# Designing a minibinder for an AsnC-family regulator

The target is a probable transcriptional regulator of the AsnC family, from the Terrabacteria group.

Target sequence: MITAFVLIRPRGNRVQALGEAIAELPQVAEVYSVTGPYDLVALVRLKDVEELDDVVTQGILSLEGVERTETLLAFRAYPRRLLDQGFALGQG

Starting binder: SNPPPPKLDITADEFAELLKRVQQGDPAAAARLEALKEKNPNVLPFVRMFEAMLEDGNEIEEVAESVAQIIEQNADRFGFKRKGDQ

Predicted starting complex, target first:
């Protein structure tokens, strides 16, 4: 799974309606109202990066009253130190 | 349309460390997190991102590092203190 934020700036009269519509999209887990230059943040969970176009372009940007979006991907910094042989990370 | 976010007295690295301590059951960290949520609810999406990445099986240090990077790159728009601004 890939986790990302999609930041959404709706027209001022559309914030609540867009938040509700965005929350109904299948890839959107949660929607938050925030302060600052964007009014909404959608937490999206994707099987792969190809789903990003589906949720952003086909889902969110197609809704009435979306002025701007910006996507922030949460990439894992990968850091695997080699351990002594016979030692495994991630074992319960 | 929205006013500027209330400025938080916490950097990205400090916030990520706070979230690690909350995961470890530190009650002072949990109380601090609640105070931050009350002051500026923009912290909520980052709390959920942290939790979601842990649920996906990522290591807590990697999660903290990733969340801190996103916060630092976007500190002004969410109201976090930038490293070096003080």
């Amino acid at each position: 799974m890939i986790t990302a934020f999609v930041l959404i700036r709706p027209r001022g009269n559309r914030v609540q309606a867009l938040g509700e519509a965005i929350a109904e999209l299948p890839q959107v887990a949660e929607v938050y109202s925030v302060t600052g230059p964007y009014d909404l943040v959608a937490l999206v969970r994707l099987k792969d990066v190809e789903e990003l176009d589906d949720v952003v372009t086909q889902g969110i940007l197609s809704l009435e009253g979306v002025e701007r979006t910006e996507t922030l991907l949460a990439f894992r910094a990968y850091p695997r130190r080699l351990l002594d042989q016979g030692f495994a990370l991630g074992q319960g | 349309s929205n006013p500027p976010p209330p400025k938080l007295d916490i950097t990205a690295d400090e916030f990520a460390e706070l979230l690690k301590r909350v995961q470890q059951g530190d009650p002072a960290a949990a109380a601090r997190l609640e105070a931050l949520k009350e002051k500026n609810p923009n912290v909520l999406p980052f709390v959920r991102m942290f939790e979601a990445m842990l649920e996906d099986g990522n290591e807590i240090e990697e999660v903290a590092e990733s969340v801190a990077q996103i916060i630092e790159q976007n500190a002004d728009r969410f109201g976090f203190k930038r490293k070096g601004d003080q």

All structures and binding outcomes here are computed, and none has been checked by experiment.

## Trial 1: A to R at position 52

Does this mutation in helix 3 make the binder weaker? No, predicted binding is about the same, so the starting design remains the running best. A52 only grazes the target's T3 and R45. Arginine forms a salt bridge with the target's E30 but also brings its positive charge against R45, and the two effects may cancel.

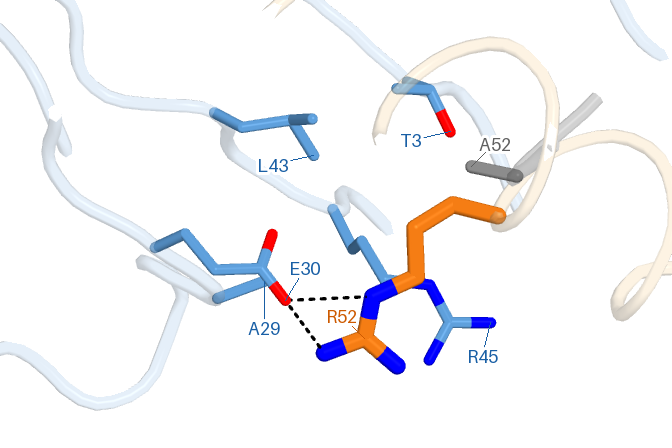
A to R at position 52, with the old side chain gray, the new one orange, and target residues including E30 and R45 blue. In every panel, a dashed line is a polar contact in that particular model; only those that persist from model to model count as bonds in the text.

## Trial 2: R to I at position 48

Is this helix 3 mutation likely to harm binding? Yes, severely, and it is dropped. R48 lies against the target's Y32 and pairs with its E30. Isoleucine has neither the reach nor the charge for that job, which may explain why the variant cannot be reliably placed on the target.

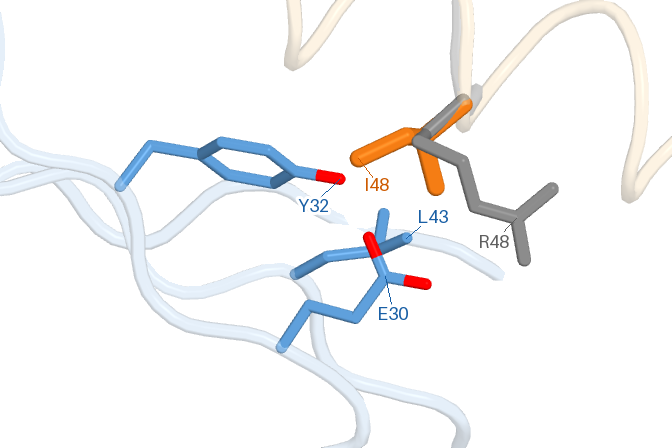
R to I at position 48, overlaid on the earlier pose, with target E30, Y32 and L43.

## Trial 3: N to E at position 58

Is this loop variant predicted to bind worse than the running best? No, it is roughly equivalent, and is not kept. A hydrogen bond to the target's R76 becomes a salt bridge, while the binder's M49 loses contact with target A74. Trading one polar link for another seems to add little.

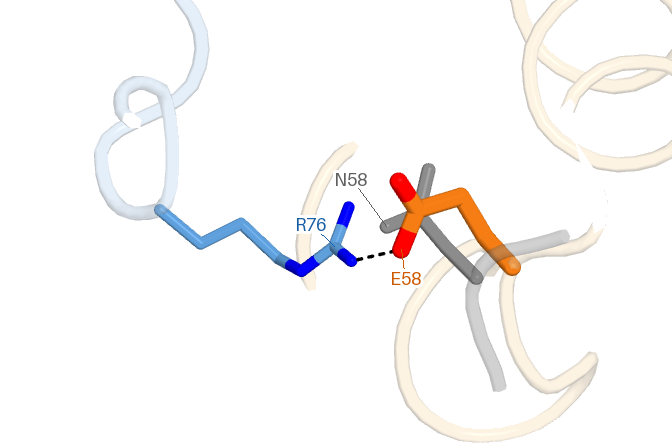
N to E at position 58, with target R76.

## Trial 4: A to M at position 52 and N to S at position 74

Do these mutations make a weaker binder? No, a stronger one is predicted, and it becomes the running best. M52 reaches the target's A29, L43 and R45, adding nonpolar contact without arginine's charge. In helix 4, S74 only brushes target L72, as asparagine did. The binder's Q69 also gains a hydrogen bond to the backbone of target F75. Methionine is the likelier contributor, but neither mutation is tested alone.

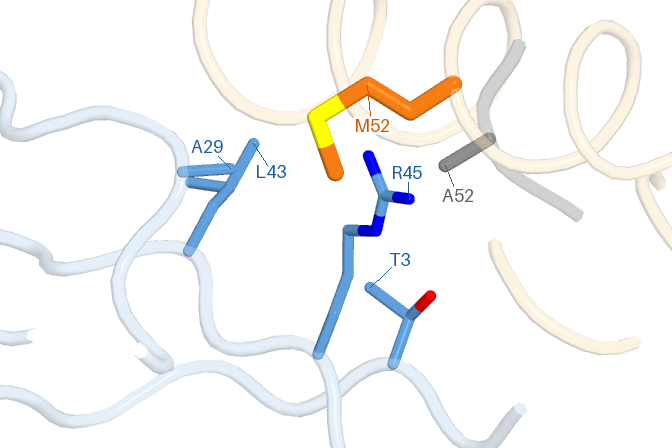
A to M at position 52, with target A29, L43 and R45.

## Trial 5: N to S at position 2 and D to A at position 56

Is this pair likely to harm binding? No, it is likely neutral, and is left behind. In the opening loop, S2 keeps a hydrogen bond to the target's D39 and adds backbone hydrogen bonds with G36 and D39. In helix 3, alanine gives up D56's salt bridge to target R45. A gain may be masking a loss.

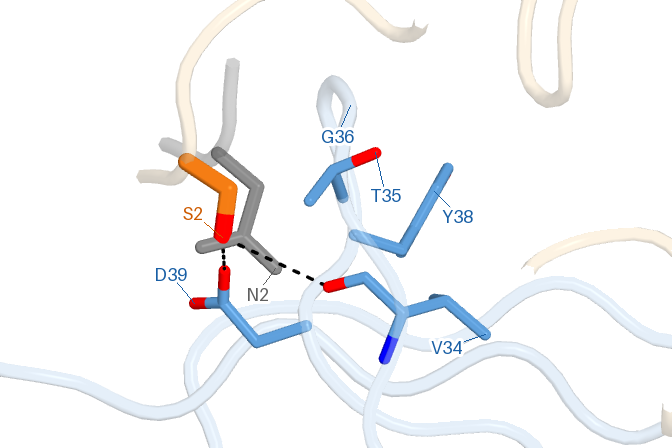
N to S at position 2, with target T35, G36 and D39.

## Trial 6: I to F at position 70

Is this helix 4 variant expected to bind worse than the running best? Yes, so isoleucine stays. Both side chains touch the target's F5, L72, L73 and A74, but with phenylalanine the binder's Q69 and Q73 lose their hydrogen bonds to the target backbone. The larger ring may push the helix out of position.

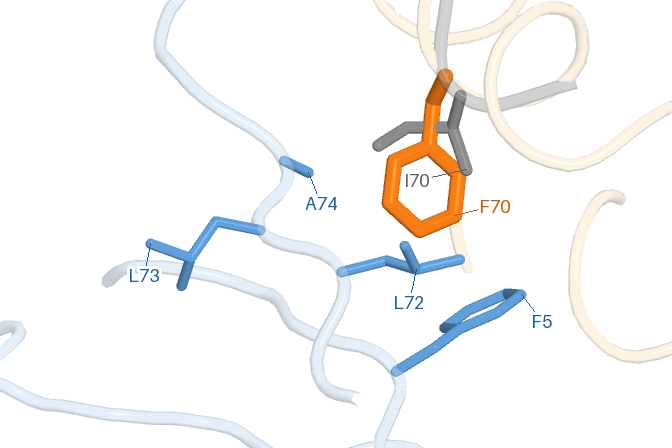
I to F at position 70, with the old binder overlaid on the new pose, and target F5, L72, L73 and A74.

## Trial 7: P to Q at position 41

Does this mutation weaken the binder? No, the modelled binding is stronger, giving a new running best. Neither residue holds a steady contact with the target in this comparison, so the contacts do not explain the gain. Removing proline might help helix 3 settle.

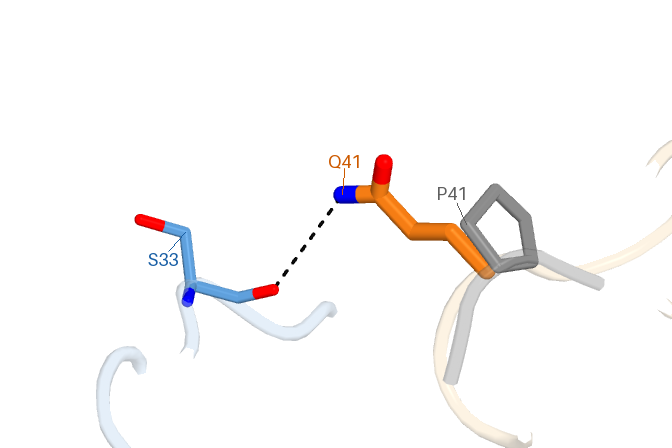
P to Q at position 41, with target S33.

## Trial 8: D to Q at position 56

Is this mutation likely to be harmful? Yes, predicted binding falls, and aspartate stays. Neutral glutamine loses the salt bridge to the target's R45 and merely skims M1, T3 and R45. The charge pair appears useful, and its loss in trial 5 may have been offset by the serine at position 2.

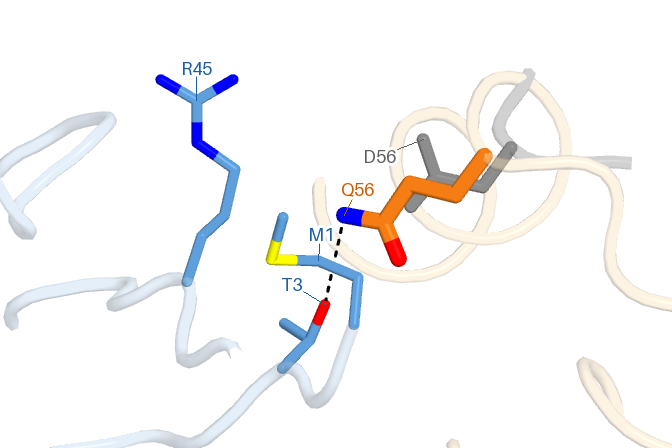
D to Q at position 56, with target M1, T3 and R45.

## Trial 9: P to I at position 45

Is this helix 3 variant predicted to bind worse than the running best? Yes, far worse, and it is discarded. P45 nestles against the target's F5 and Y32. Isoleucine touches F5, V34 and V41 but leaves Y32, while the binder's L44 loses Y32 and its N42 and F78 lose V34. Extra bulk seems to disturb the surrounding fit.

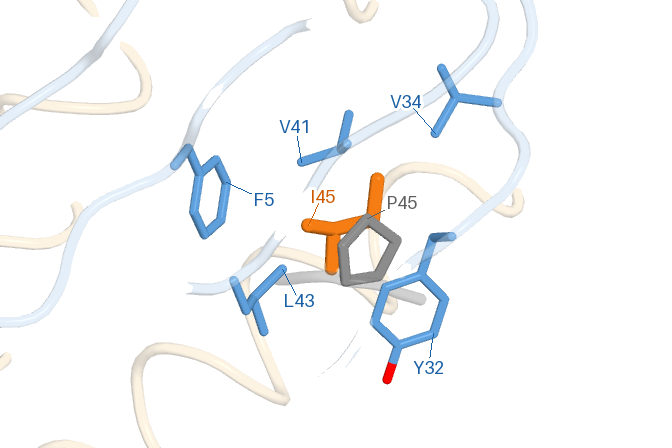
P to I at position 45, with target F5, Y32, V34 and V41.

## Trial 10: P to F at position 45

Does this mutation make the binder weaker? Yes, much weaker in the prediction, so proline stays. An aromatic ring could in principle suit the target's F5 and Y32, yet no dependable bound structure emerges. There is probably too little room.

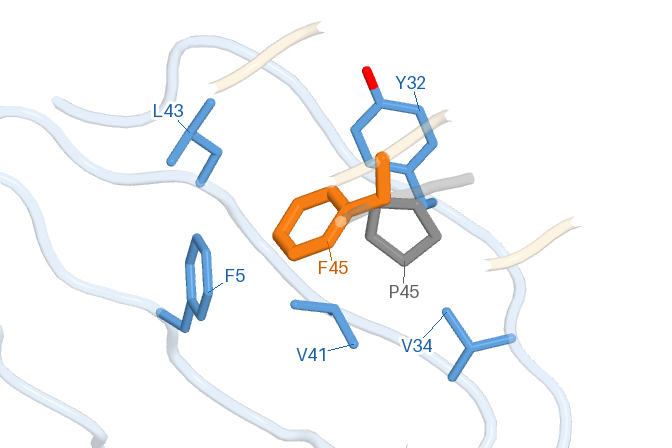
P to F at position 45, with target F5, Y32 and V41.

## Trial 11: Q to Y at position 73

Is this helix 4 mutation likely to harm binding? Yes, and it is not kept. Tyrosine rests on the target's L72 but gives up glutamine's hydrogen bond to the L73 backbone. The binder's Q69 also loses its bond to target F75, although S66 picks one up. As in trial 6, the glutamines' backbone bonds seem worth more than added bulk.

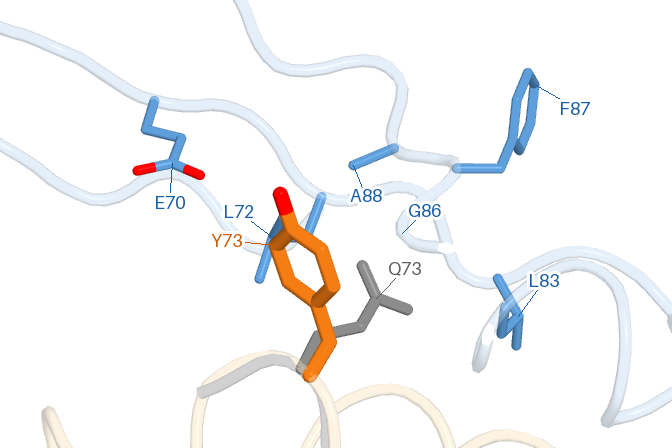
Q to Y at position 73, with the old binder overlaid on the new pose, and target residues including E70 and L72.

## Trial 12: F to L at position 78

Is this helix 4 variant expected to bind worse than the running best? No, it is better, and takes over. Leucine keeps contact with the target's V34 but loses L7 and V41. Meanwhile, the binder's P45 gains V41, Q73 gains L72, and P3 forms a backbone hydrogen bond with G36. A smaller side chain may let the rest of the interface seat more closely.

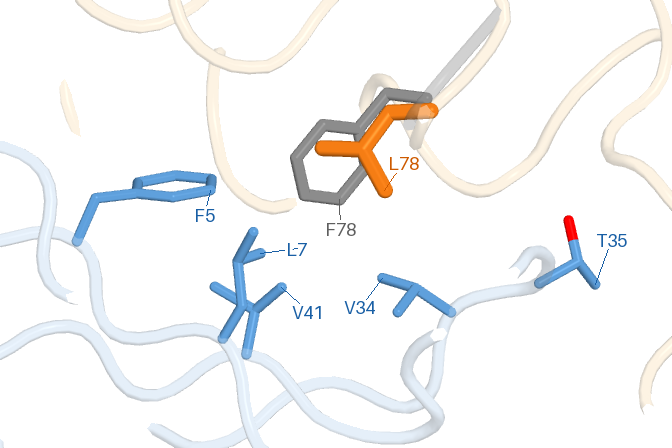
F to L at position 78, with target L7, V34 and V41.

## Trial 13: P to M at position 45

Does this mutation weaken the binder? Yes, the predicted loss is large, and the running best stands. Proline now touches the target's F5, Y32 and V41, whereas the methionine variant has no trustworthy placement. Branched, aromatic and flexible replacements all fare badly, suggesting a need for proline's compact shape or its backbone constraint.

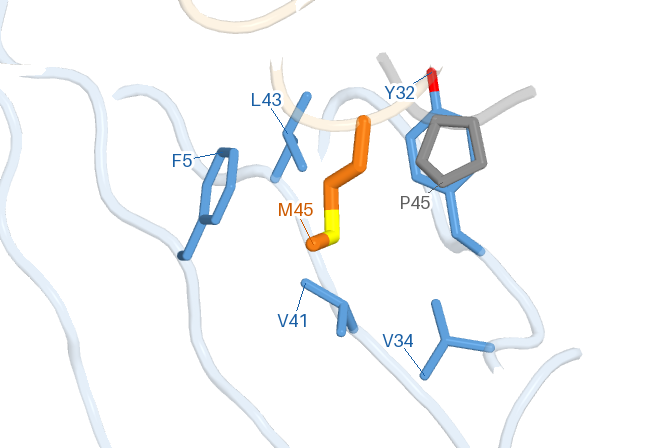
P to M at position 45, with target F5, Y32 and V41.

## Trial 14: S to Y at position 66

Is this helix 4 mutation likely to be harmful? No, it is likely beneficial, and is carried forward. Serine scarcely reaches the target's A74, while tyrosine lies against it and hydrogen bonds to the T3 backbone. The binder's M49 also gains target L43, and L78 gains F5 and L7. This site apparently has room for a ring with a polar tip.

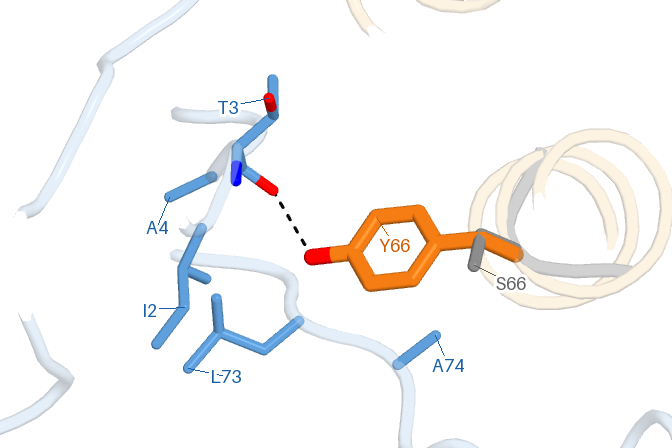
S to Y at position 66, with the old binder overlaid on the new pose, and target residues including T3 and A74.

## Trial 15: P to D at position 6

Is this loop variant predicted to bind worse than the running best? No, it is about equal, and is not adopted. P6 only grazes the target's T35 and aspartate makes no lasting contact, so little seems at stake, even though the binder's N2 gains a backbone hydrogen bond to target D39.

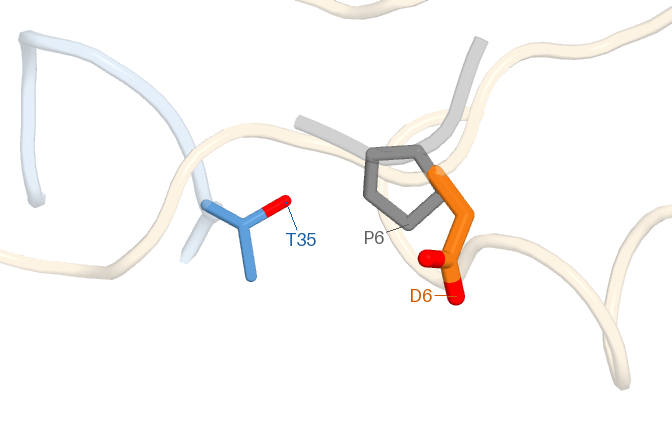
P to D at position 6, with target T35.

## Trial 16: P to V at position 3

Does this loop mutation make the binder weaker? Yes, far weaker in the model, so proline stays. P3 sits on the target's T35 and shares a backbone hydrogen bond with G36. Valine loses that bond and hardly meets T35. Farther away, the binder's Q41, M52 and Q69 lose contacts with target S33, A29 and A74, respectively. Proline's rigidity may hold the loop in its binding shape.

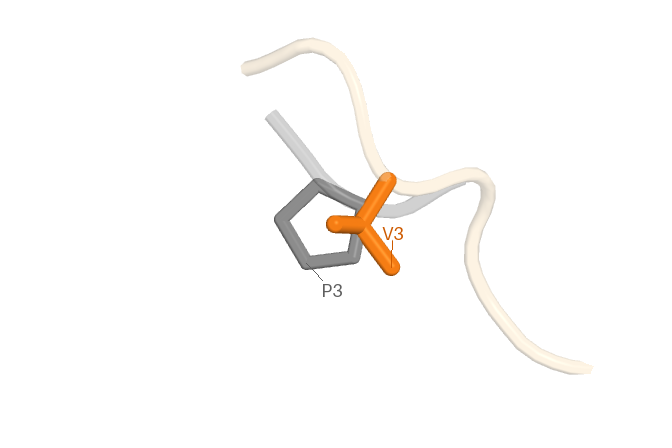
P to V at position 3, with the old binder overlaid on the new pose and no target residue near enough to draw.

## What this target wants from a binder

The best design comes from trial 14 and carries Q41, M52, Y66, S74 and L78. It has a confidently modelled interface and is predicted to bind far better than the start.

Final binder: SNPPPPKLDITADEFAELLKRVQQGDPAAAARLEALKEKNQNVLPFVRMFEMMLEDGNEIEEVAEYVAQIIEQSADRLGFKRKGDQ

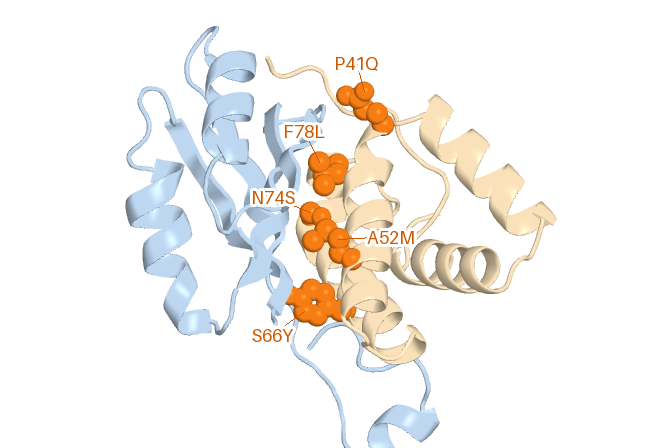
The final complex, with the target pale blue, the binder pale orange, and side chains that differ from the start as orange spheres.

The predictions favor a closely fitted nonpolar core on the target's strands around F5, Y32 and V41. On the binder, that means proline at 45, isoleucine at 70 and leucine at 78, with larger residues faring worse at each. Growth is favored where small residues fall short of the target: tyrosine at 66, and probably methionine at 52.

Around that core, the predictions favor keeping the binder's R48 paired with target E30 and D56 with target R45, the glutamines at 69 and 73 bonded to the target backbone, and P3 against the T35 and G36 loop. Glutamine is preferred to proline at 41, for uncertain reasons. They argue against crowding the core or sacrificing these anchors for hydrophobic bulk, and show no benefit from adding charge at 6, 52 or 58.